# Editing a minibinder against the kinase RsbW

The target is the serine/threonine-protein kinase RsbW from Cytophagales.

Target sequence: MKQKIQLSCQTSALAELRRFLEQQLESTSLSERDRHQVTLAVEEVCANLIIHSHKCNGRDHIFLSMNDLPDRIIFEIEDQGEAFNLLQYETPDIQRVISEKRKGGLGIILVRKIMDEIQFESHQGTNTCRLIKFFQS

Starting minibinder: MDEIDRYYLKRLEVLLQLFEDPRIVYRAFAIMHADNEESIRRIGRFLKKISEKGLKYFEKYLRERNQ

A model of the two together, with the target as the first chain:
Amino acid sequence: MKQKIQLSCQTSALAELRRFLEQQLESTSLSERDRHQVTLAVEEVCANLIIHSHKCNGRDHIFLSMNDLPDRIIFEIEDQGEAFNLLQYETPDIQRVISEKRKGGLGIILVRKIMDEIQFESHQGTNTCRLIKFFQS
Amino acid sequence: MDEIDRYYLKRLEVLLQLFEDPRIVYRAFAIMHADNEESIRRIGRFLKKISEKGLKYFEKYLRERNQ
Repeated sequence: MKQKIQLSCQTSALAELRRFLEQQLESTSLSERDRHQVTLAVEEVCANLIIHSHKCNGRDHIFLSMNDLPDRIIFEIEDQGEAFNLLQYETPDIQRVISEKRKGGLGIILVRKIMDEIQFESHQGTNTCRLIKFFQS
Repeated sequence: MDEIDRYYLKRLEVLLQLFEDPRIVYRAFAIMHADNEESIRRIGRFLKKISEKGLKYFEKYLRERNQ
């Protein structure tokens, strides 16, 4: 079952995103622990887009879809504009990120620790970041 | 406990699950959430209630950030 939300690129949208995720993930097969982890991962990707890619320009939008499948859950985060493909960079060391106080590097570390698979597509200014969490028992 | 406290607690729990080292956890938490003077004060009040060591790690991070 696929659920969607559109978010304006403003920091208040992150609270709206959190409410959406909490409501939608409750009906999934994810444990409470995994629901909190994937929520953080999705929030980090969205926050990066809103703050750094879109510069909190409320005229810009990002789109999140959540697809709850029998063996996995898929999040797709779509925006317009210049792409940043986090898959092209090695994950930085956590100690270095913390010493340099970089938010962007911390987000990449968290997303890679939480999600089982990360995919990125960019075509004619439309960017899609796909985050996949497989169910496990 | 209010809504913001519950949110911060959930974030600390996730960070602890991922990193296991409190020094890393509280510094990562600070990097994620300490954006301005208002959030810094709010986090300070939260940590004072739940973890004296966490508050010390947070305060150390803030001093180092201002160097």

Every structure and every effect on binding described here is computed rather than measured.

## Design 1

The binder takes four edits: Phe19 to Thr, Ile24 to Ala, Asp35 to Glu and Glu64 to Val. Phe19 lies against target Ile94, Ile109, Leu110 and Lys113, and Ile24 against target Ile94 and Ile98. Asp35 pairs with target Lys103, while Glu64 grazes target Lys101.

The predicted hold on the target is far looser. No reliable pose emerges, perhaps because two hydrophobic side chains shrink together. The starting sequence remains the working design.

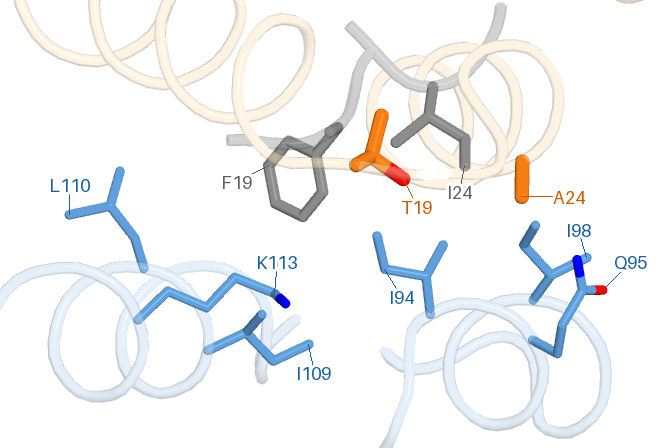
Phe19 to Thr and Ile24 to Ala near target Ile94, Ile98 and Leu110, with old side chains gray, new ones orange and target residues blue. Dashes in these pictures mark polar contacts in a single prediction; the discussion ignores those that don't recur across predictions.

## Design 2

The edit is Ile31 to Leu, in the binder's second helix, where isoleucine touches target Ile98, Lys101, Lys103 and Leu106.

Compared with the working design, this is predicted to enhance affinity. Leucine keeps all those partners except Ile98. Target Lys101 loses contact with binder Tyr61 but gains a backbone hydrogen bond with binder Arg65. Moving the side-chain branch may let this region settle better. The edit is kept.

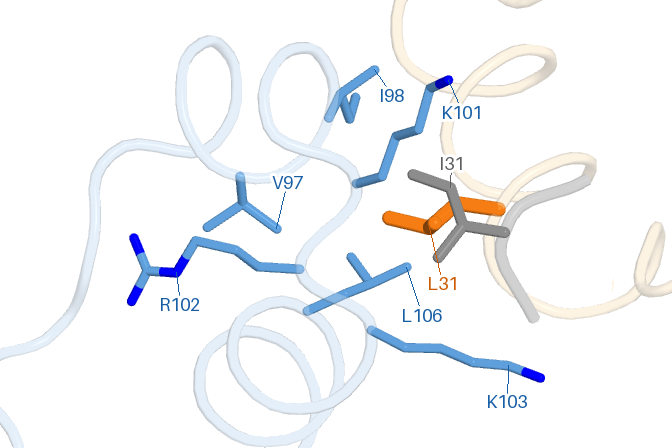
Ile31 to Leu beside target Ile98, Lys101, Lys103 and Leu106.

## Design 3

Met32 to Arg replaces a second-helix residue that meets target Leu40, Leu106 and Leu110 and makes a backbone hydrogen bond with target Lys103.

Introducing it is expected to lower binding. Arginine forms a salt bridge with target Glu44, but gives up methionine's contacts and sits near the positive Lys103, apparently a poor trade. The edit is set aside.

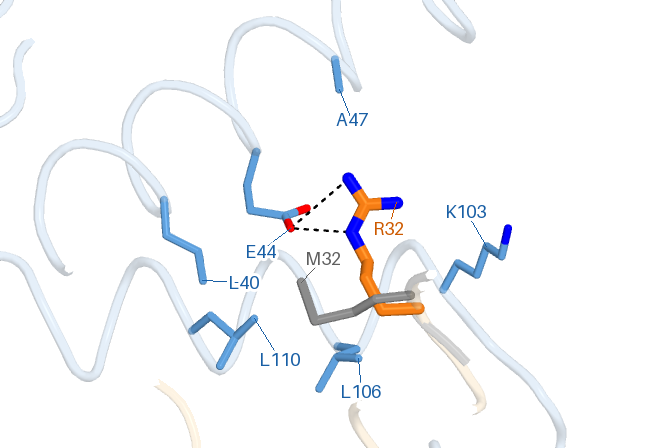
Met32 to Arg among target Leu40, Glu44, Lys103 and Leu106.

## Design 4

Asp35 to Ala and Arg65 to Tyr alter two binder loop residues, which engage target Lys103 and Lys101 respectively.

The pair likely disfavors complex formation strongly. Tyr65 shifts to target Lys103, Ala35 has no lasting partner, and binder Lys10 loses its salt bridge with target Glu22. Lost charge pairing is a plausible cause, though the edits cannot be separated. Neither is kept.

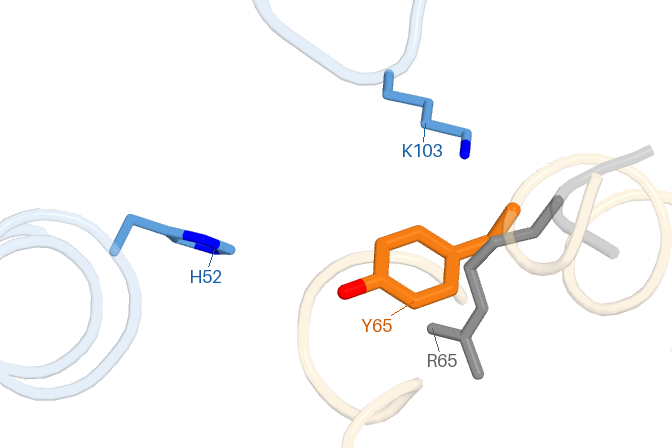
Arg65 to Tyr near target His52 and Lys103, with the old binder overlaid on the new pose.

## Design 5

The edit is Arg11 to Leu, in the first helix. The arginine rests on target Leu40 and pairs with target Glu43, close to the target's like-charged Arg18.

The modelled hold is far looser, and the binder has no dependable placement. The salt bridge seems to outweigh any repulsion from Arg18. Arg11 stays.

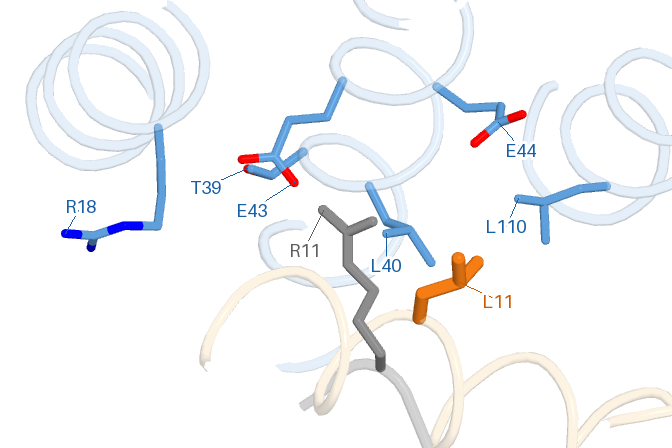
Arg11 to Leu beside target Arg18, Leu40 and Glu43.

## Design 6

Arg11 to Phe and Met32 to Gln replace the partner of target Glu43 and the side chain lying against target Leu40, Leu106 and Leu110.

Together they are predicted to reduce affinity. Phe11 still covers target Leu40 but cannot form a salt bridge, and Gln32 exchanges the leucines for a hydrogen bond to target Glu44. That bond probably repays too little, and both edits are dropped.

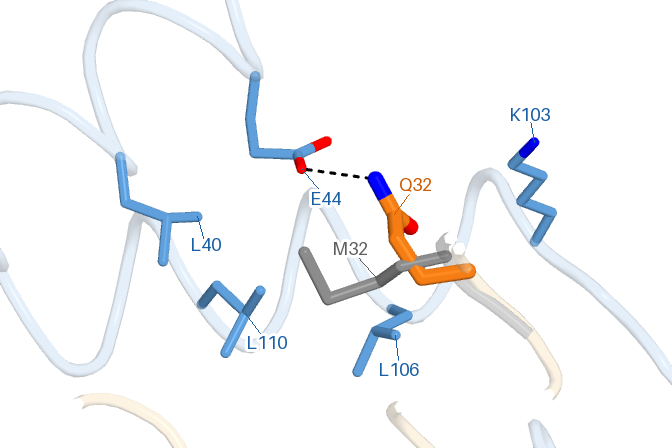
Met32 to Gln among target Leu40, Glu44, Lys103 and Leu110.

## Design 7

The edits are Glu3 to Asp, Gln17 to Leu, Leu18 to Ile and Arg27 to Gln. Glu3 has no stable contact. Gln17 touches target Arg33 and hydrogen-bonds to target Gln37, Leu18 meets target Lys113 and Ile114, and Arg27 meets target Ile98.

Introducing them is expected to lower binding. The edited positions keep their packing, but the Gln37 bond disappears, and binder Phe19 and Met32 each lose a contact. These losses may add up. The working design stands.

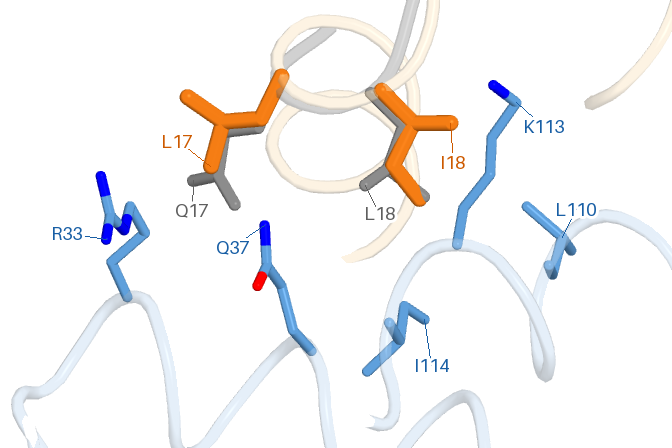
Leu18 to Ile and Gln17 to Leu near target Arg33, Gln37, Lys113 and Ile114.

## Design 8

Lys10 to Ile accompanies Arg27 to Gln. Lys10 pairs with target Glu22 and leans on target His36, while Arg27 lies against target Ile98.

In the prediction, this combination favors complex formation. The His36 and Ile98 contacts persist, and binder Arg6 takes over the bridge to Glu22. Position 10 may thus become nonpolar without costing a charge pair, although neither edit is tested alone. Both are carried forward.

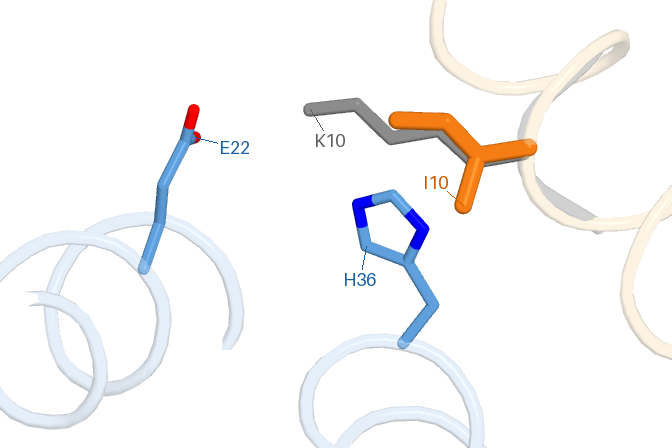
Lys10 to Ile beside target Glu22 and His36.

## Design 9

The edits are Val14 to Ile, Ile24 to Trp, Gln27 to Phe and Ala28 to Trp. Val14 nestles among target His36, Gln37 and Leu40; the others touch target Ile94, Ile98 and Leu106 respectively.

The computed hold is much looser, with no trustworthy pose. All four side chains grow, so crowding is a reasonable guess. None is adopted.

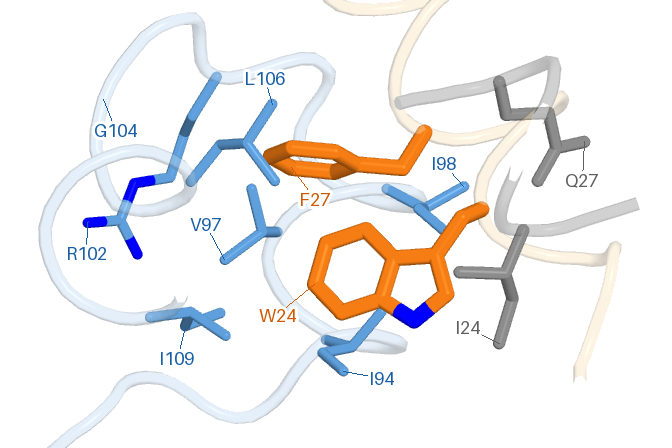
Gln27 to Phe and Ile24 to Trp near target Ile94, Val97, Ile98 and Leu106.

## Design 10

This design combines Ile10 to Arg, Arg23 to Glu, Gln27 to Glu and Leu31 to Ile. Ile10 touches target His36, Arg23 has no regular partner, Gln27 meets target Ile98, and Leu31 meets target Lys101, Lys103 and Leu106.

The set is predicted to reduce affinity. Arg10 merely takes target Glu22 from binder Arg6, and Ile31 regains target Ile98. Undoing Design 2 probably contributes. The working design is unchanged.

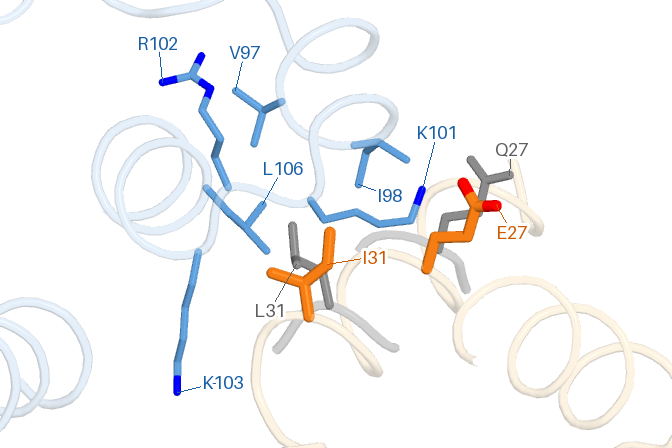
Leu31 to Ile and Gln27 to Glu beside target Ile98, Lys101 and Lys103.

## Design 11

The edits are Ile10 to Leu, Arg11 to Ile, Ile24 to Gln and Gln27 to Arg. The old residues contact, in order, the target's His36, Leu40 and Glu43 together, Ile94, and Ile98.

Introducing them is expected to lower binding sharply. No convincing pose is found. Removing the partner of Glu43 could suffice, as Design 5 suggests. All four are discarded.

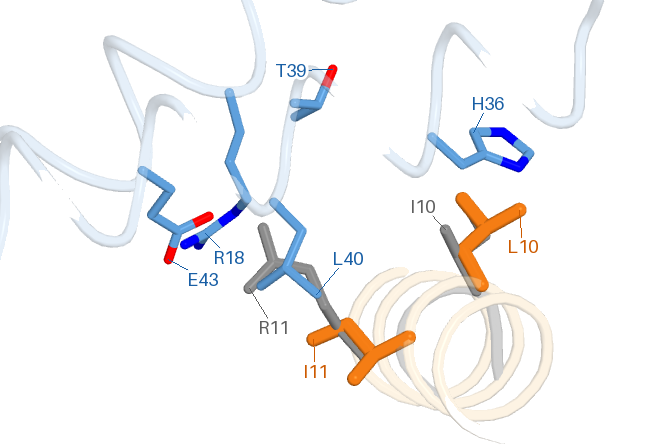
Arg11 to Ile and Ile10 to Leu near target His36, Leu40 and Glu43, with the variant overlaid on the earlier pose.

## Design 12

The edits are Ile24 to Thr, Val25 to Ala, Met32 to Arg and Lys60 to Glu. Ile24 touches target Ile94, and Met32 target Leu40, Leu106 and Leu110. The other two lack steady contacts.

The combination likely favors complex formation. Thr24 keeps Ile94 and adds a hydrogen bond to target Gln95. Arg32 bridges target Glu43 and Glu44, while retaining Leu40 and the backbone bond with target Lys103. Binder Leu15, Leu18 and Leu31 gain interactions with target Leu110, Lys113 and Val97 respectively.

Since the same arginine fares worse in Design 3, its value seems to depend on the surrounding sequence letting it reach both glutamates. No single edit can be credited, and all four enter the working design.

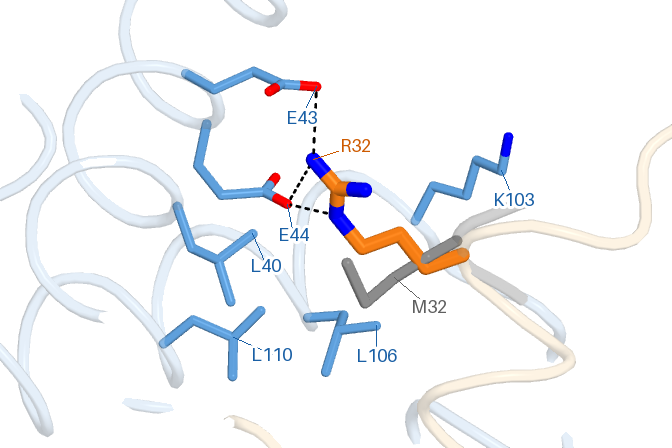
Met32 to Arg among target Leu40, Glu43, Glu44 and Lys103.

## Design 13

Phe19 to Gln comes with Arg65 to Val. The ring spans target Ile94, Ile109, Leu110 and Lys113, whereas Arg65 now only brushes target Lys101.

The predicted hold is far looser, and no clear pose results. A polar amide is presumably a poor substitute on this largely hydrophobic patch. Neither edit is kept.

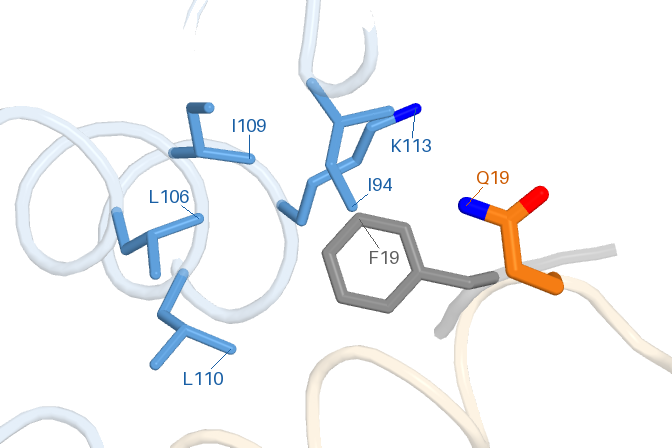
Phe19 to Gln beside target Ile94, Ile109, Leu110 and Lys113.

## Design 14

The edits are Tyr7 to Asp, Val14 to Tyr, Leu31 to Gln and Arg32 to Tyr. Their present partners include, respectively, the target's Arg18, Leu40, Leu106 and the Glu43–Glu44 pair.

The set is predicted to reduce affinity greatly. Without a credible pose the cause is uncertain, though bulk at position 14 and lost charge pairs are candidates. The working design stands.

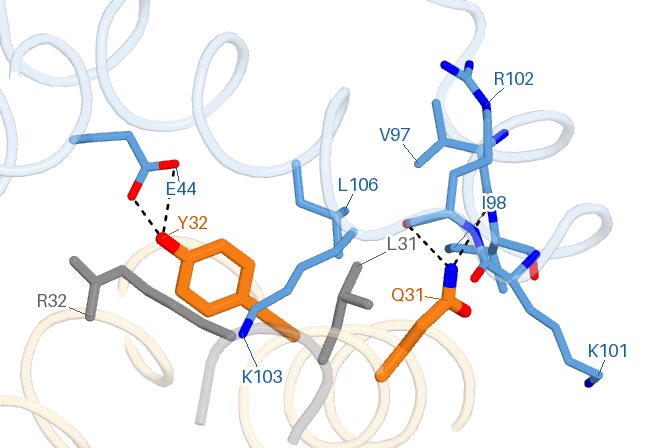
Leu31 to Gln and Arg32 to Tyr near target Glu44, Val97, Lys103 and Leu106.

## Design 15

The edits are Tyr7 to Gln, Ile10 to Ser, Leu18 to Thr and Arg32 to Tyr. Tyr7 touches target Arg18, Ile10 target His36, and Leu18 target Lys113 and Ile114. Arg32 pairs with the two target glutamates.

Introducing them is expected to lower binding greatly. Gln7 and Ser10 scarcely reach their partners, and Thr18 swaps Ile114 for target Leu110. Tyr32 hydrogen-bonds to target Glu44 and meets target Leu106 and Leu110, apparently too little to offset thinner first-helix packing and lost salt bridges. None is retained.

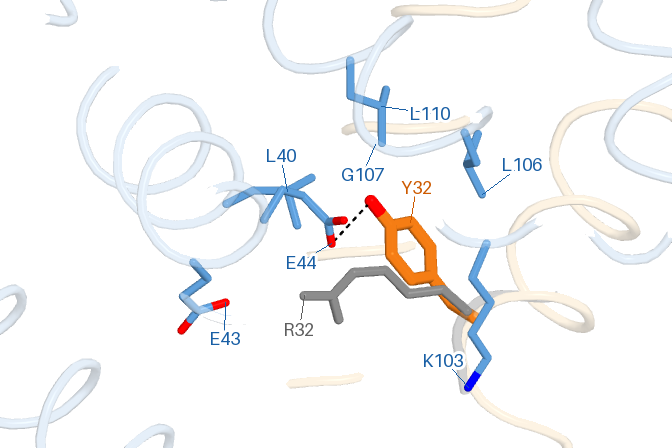
Arg32 to Tyr among target Glu43, Glu44, Leu106 and Leu110.

## Design 16

Asp35 to Glu lengthens the binder loop residue that pairs with target Lys103.

This likely leaves complex formation about the same. The salt bridge persists, suggesting that the flexible lysine accommodates either length. Asp35 stays.

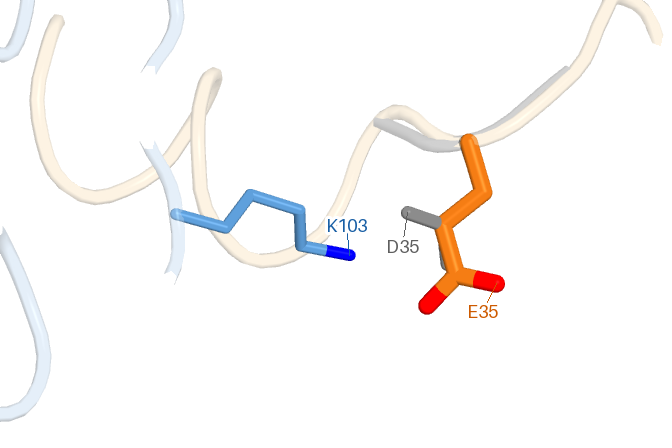
Asp35 to Glu beside target Lys103.

## Design 17

The edits are Phe19 to Tyr, Arg23 to Glu, Asp35 to Glu and Glu64 to Ser. Phe19 covers the patch around target Ile109, and Asp35 pairs with target Lys103. Arg23 and Glu64 skim target Gln95 and Lys101 respectively.

The modelled hold is much looser. Tyr19 loses Ile109, binder Arg32 loses target Leu40 and Glu43, and Glu35 keeps its bridge. The added hydroxyl may unsettle the hydrophobic patch, though the other edits could contribute. All are set aside.

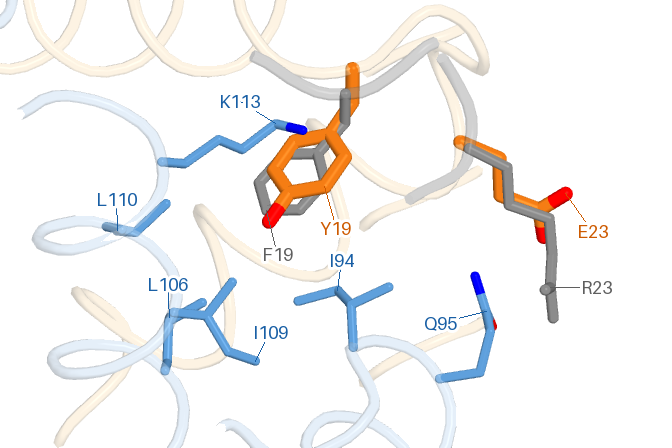
Phe19 to Tyr and Arg23 to Glu near target Ile94, Gln95, Ile109 and Leu110.

## What the target asks of a binder

The best overall is Design 12, predicted to bind far better than the start. It carries Lys10 to Ile, Ile24 to Thr, Val25 to Ala, Arg27 to Gln, Ile31 to Leu, Met32 to Arg and Lys60 to Glu.

Final sequence: MDEIDRYYLIRLEVLLQLFEDPRTAYQAFALRHADNEESIRRIGRFLKKISEKGLKYFEEYLRERNQ

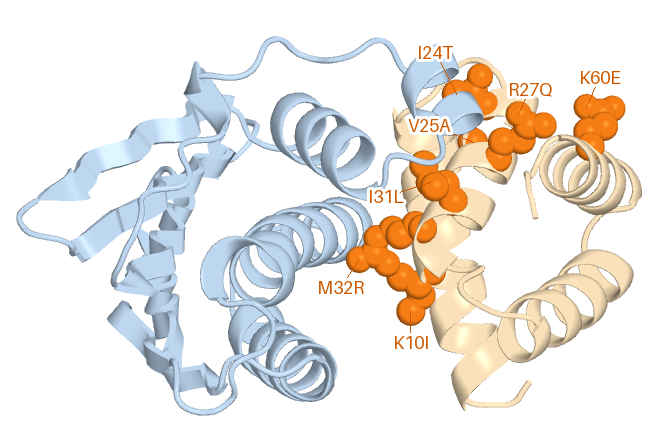
The final complex, with the target pale blue, the binder pale orange and side chains that differ from the start as orange spheres.

The predictions favor a close hydrophobic fit: binder Phe19 against target Ile94, Ile109 and Leu110, leucines at binder positions 18 and 31, and compact side chains at 14 and 28. Binder Tyr7 and Ile10 extend the packing to target Arg18 and His36.

Around this core they favor matched polar groups. Binder Arg11 pairs with target Glu43, either acid at position 35 with target Lys103, and binder Arg6 with target Glu22. Binder Gln17 and Thr24 hydrogen-bond to target Gln37 and Gln95. Arginine at binder position 32 appears useful where it reaches both Glu43 and Glu44.

The predictions disfavor a nonpolar replacement for Arg11. Judging only from combined edits, they also argue against polar groups at position 19, added bulk at 14, 24 and 28, trimming the first helix's packing residues, and removing the charge at 35.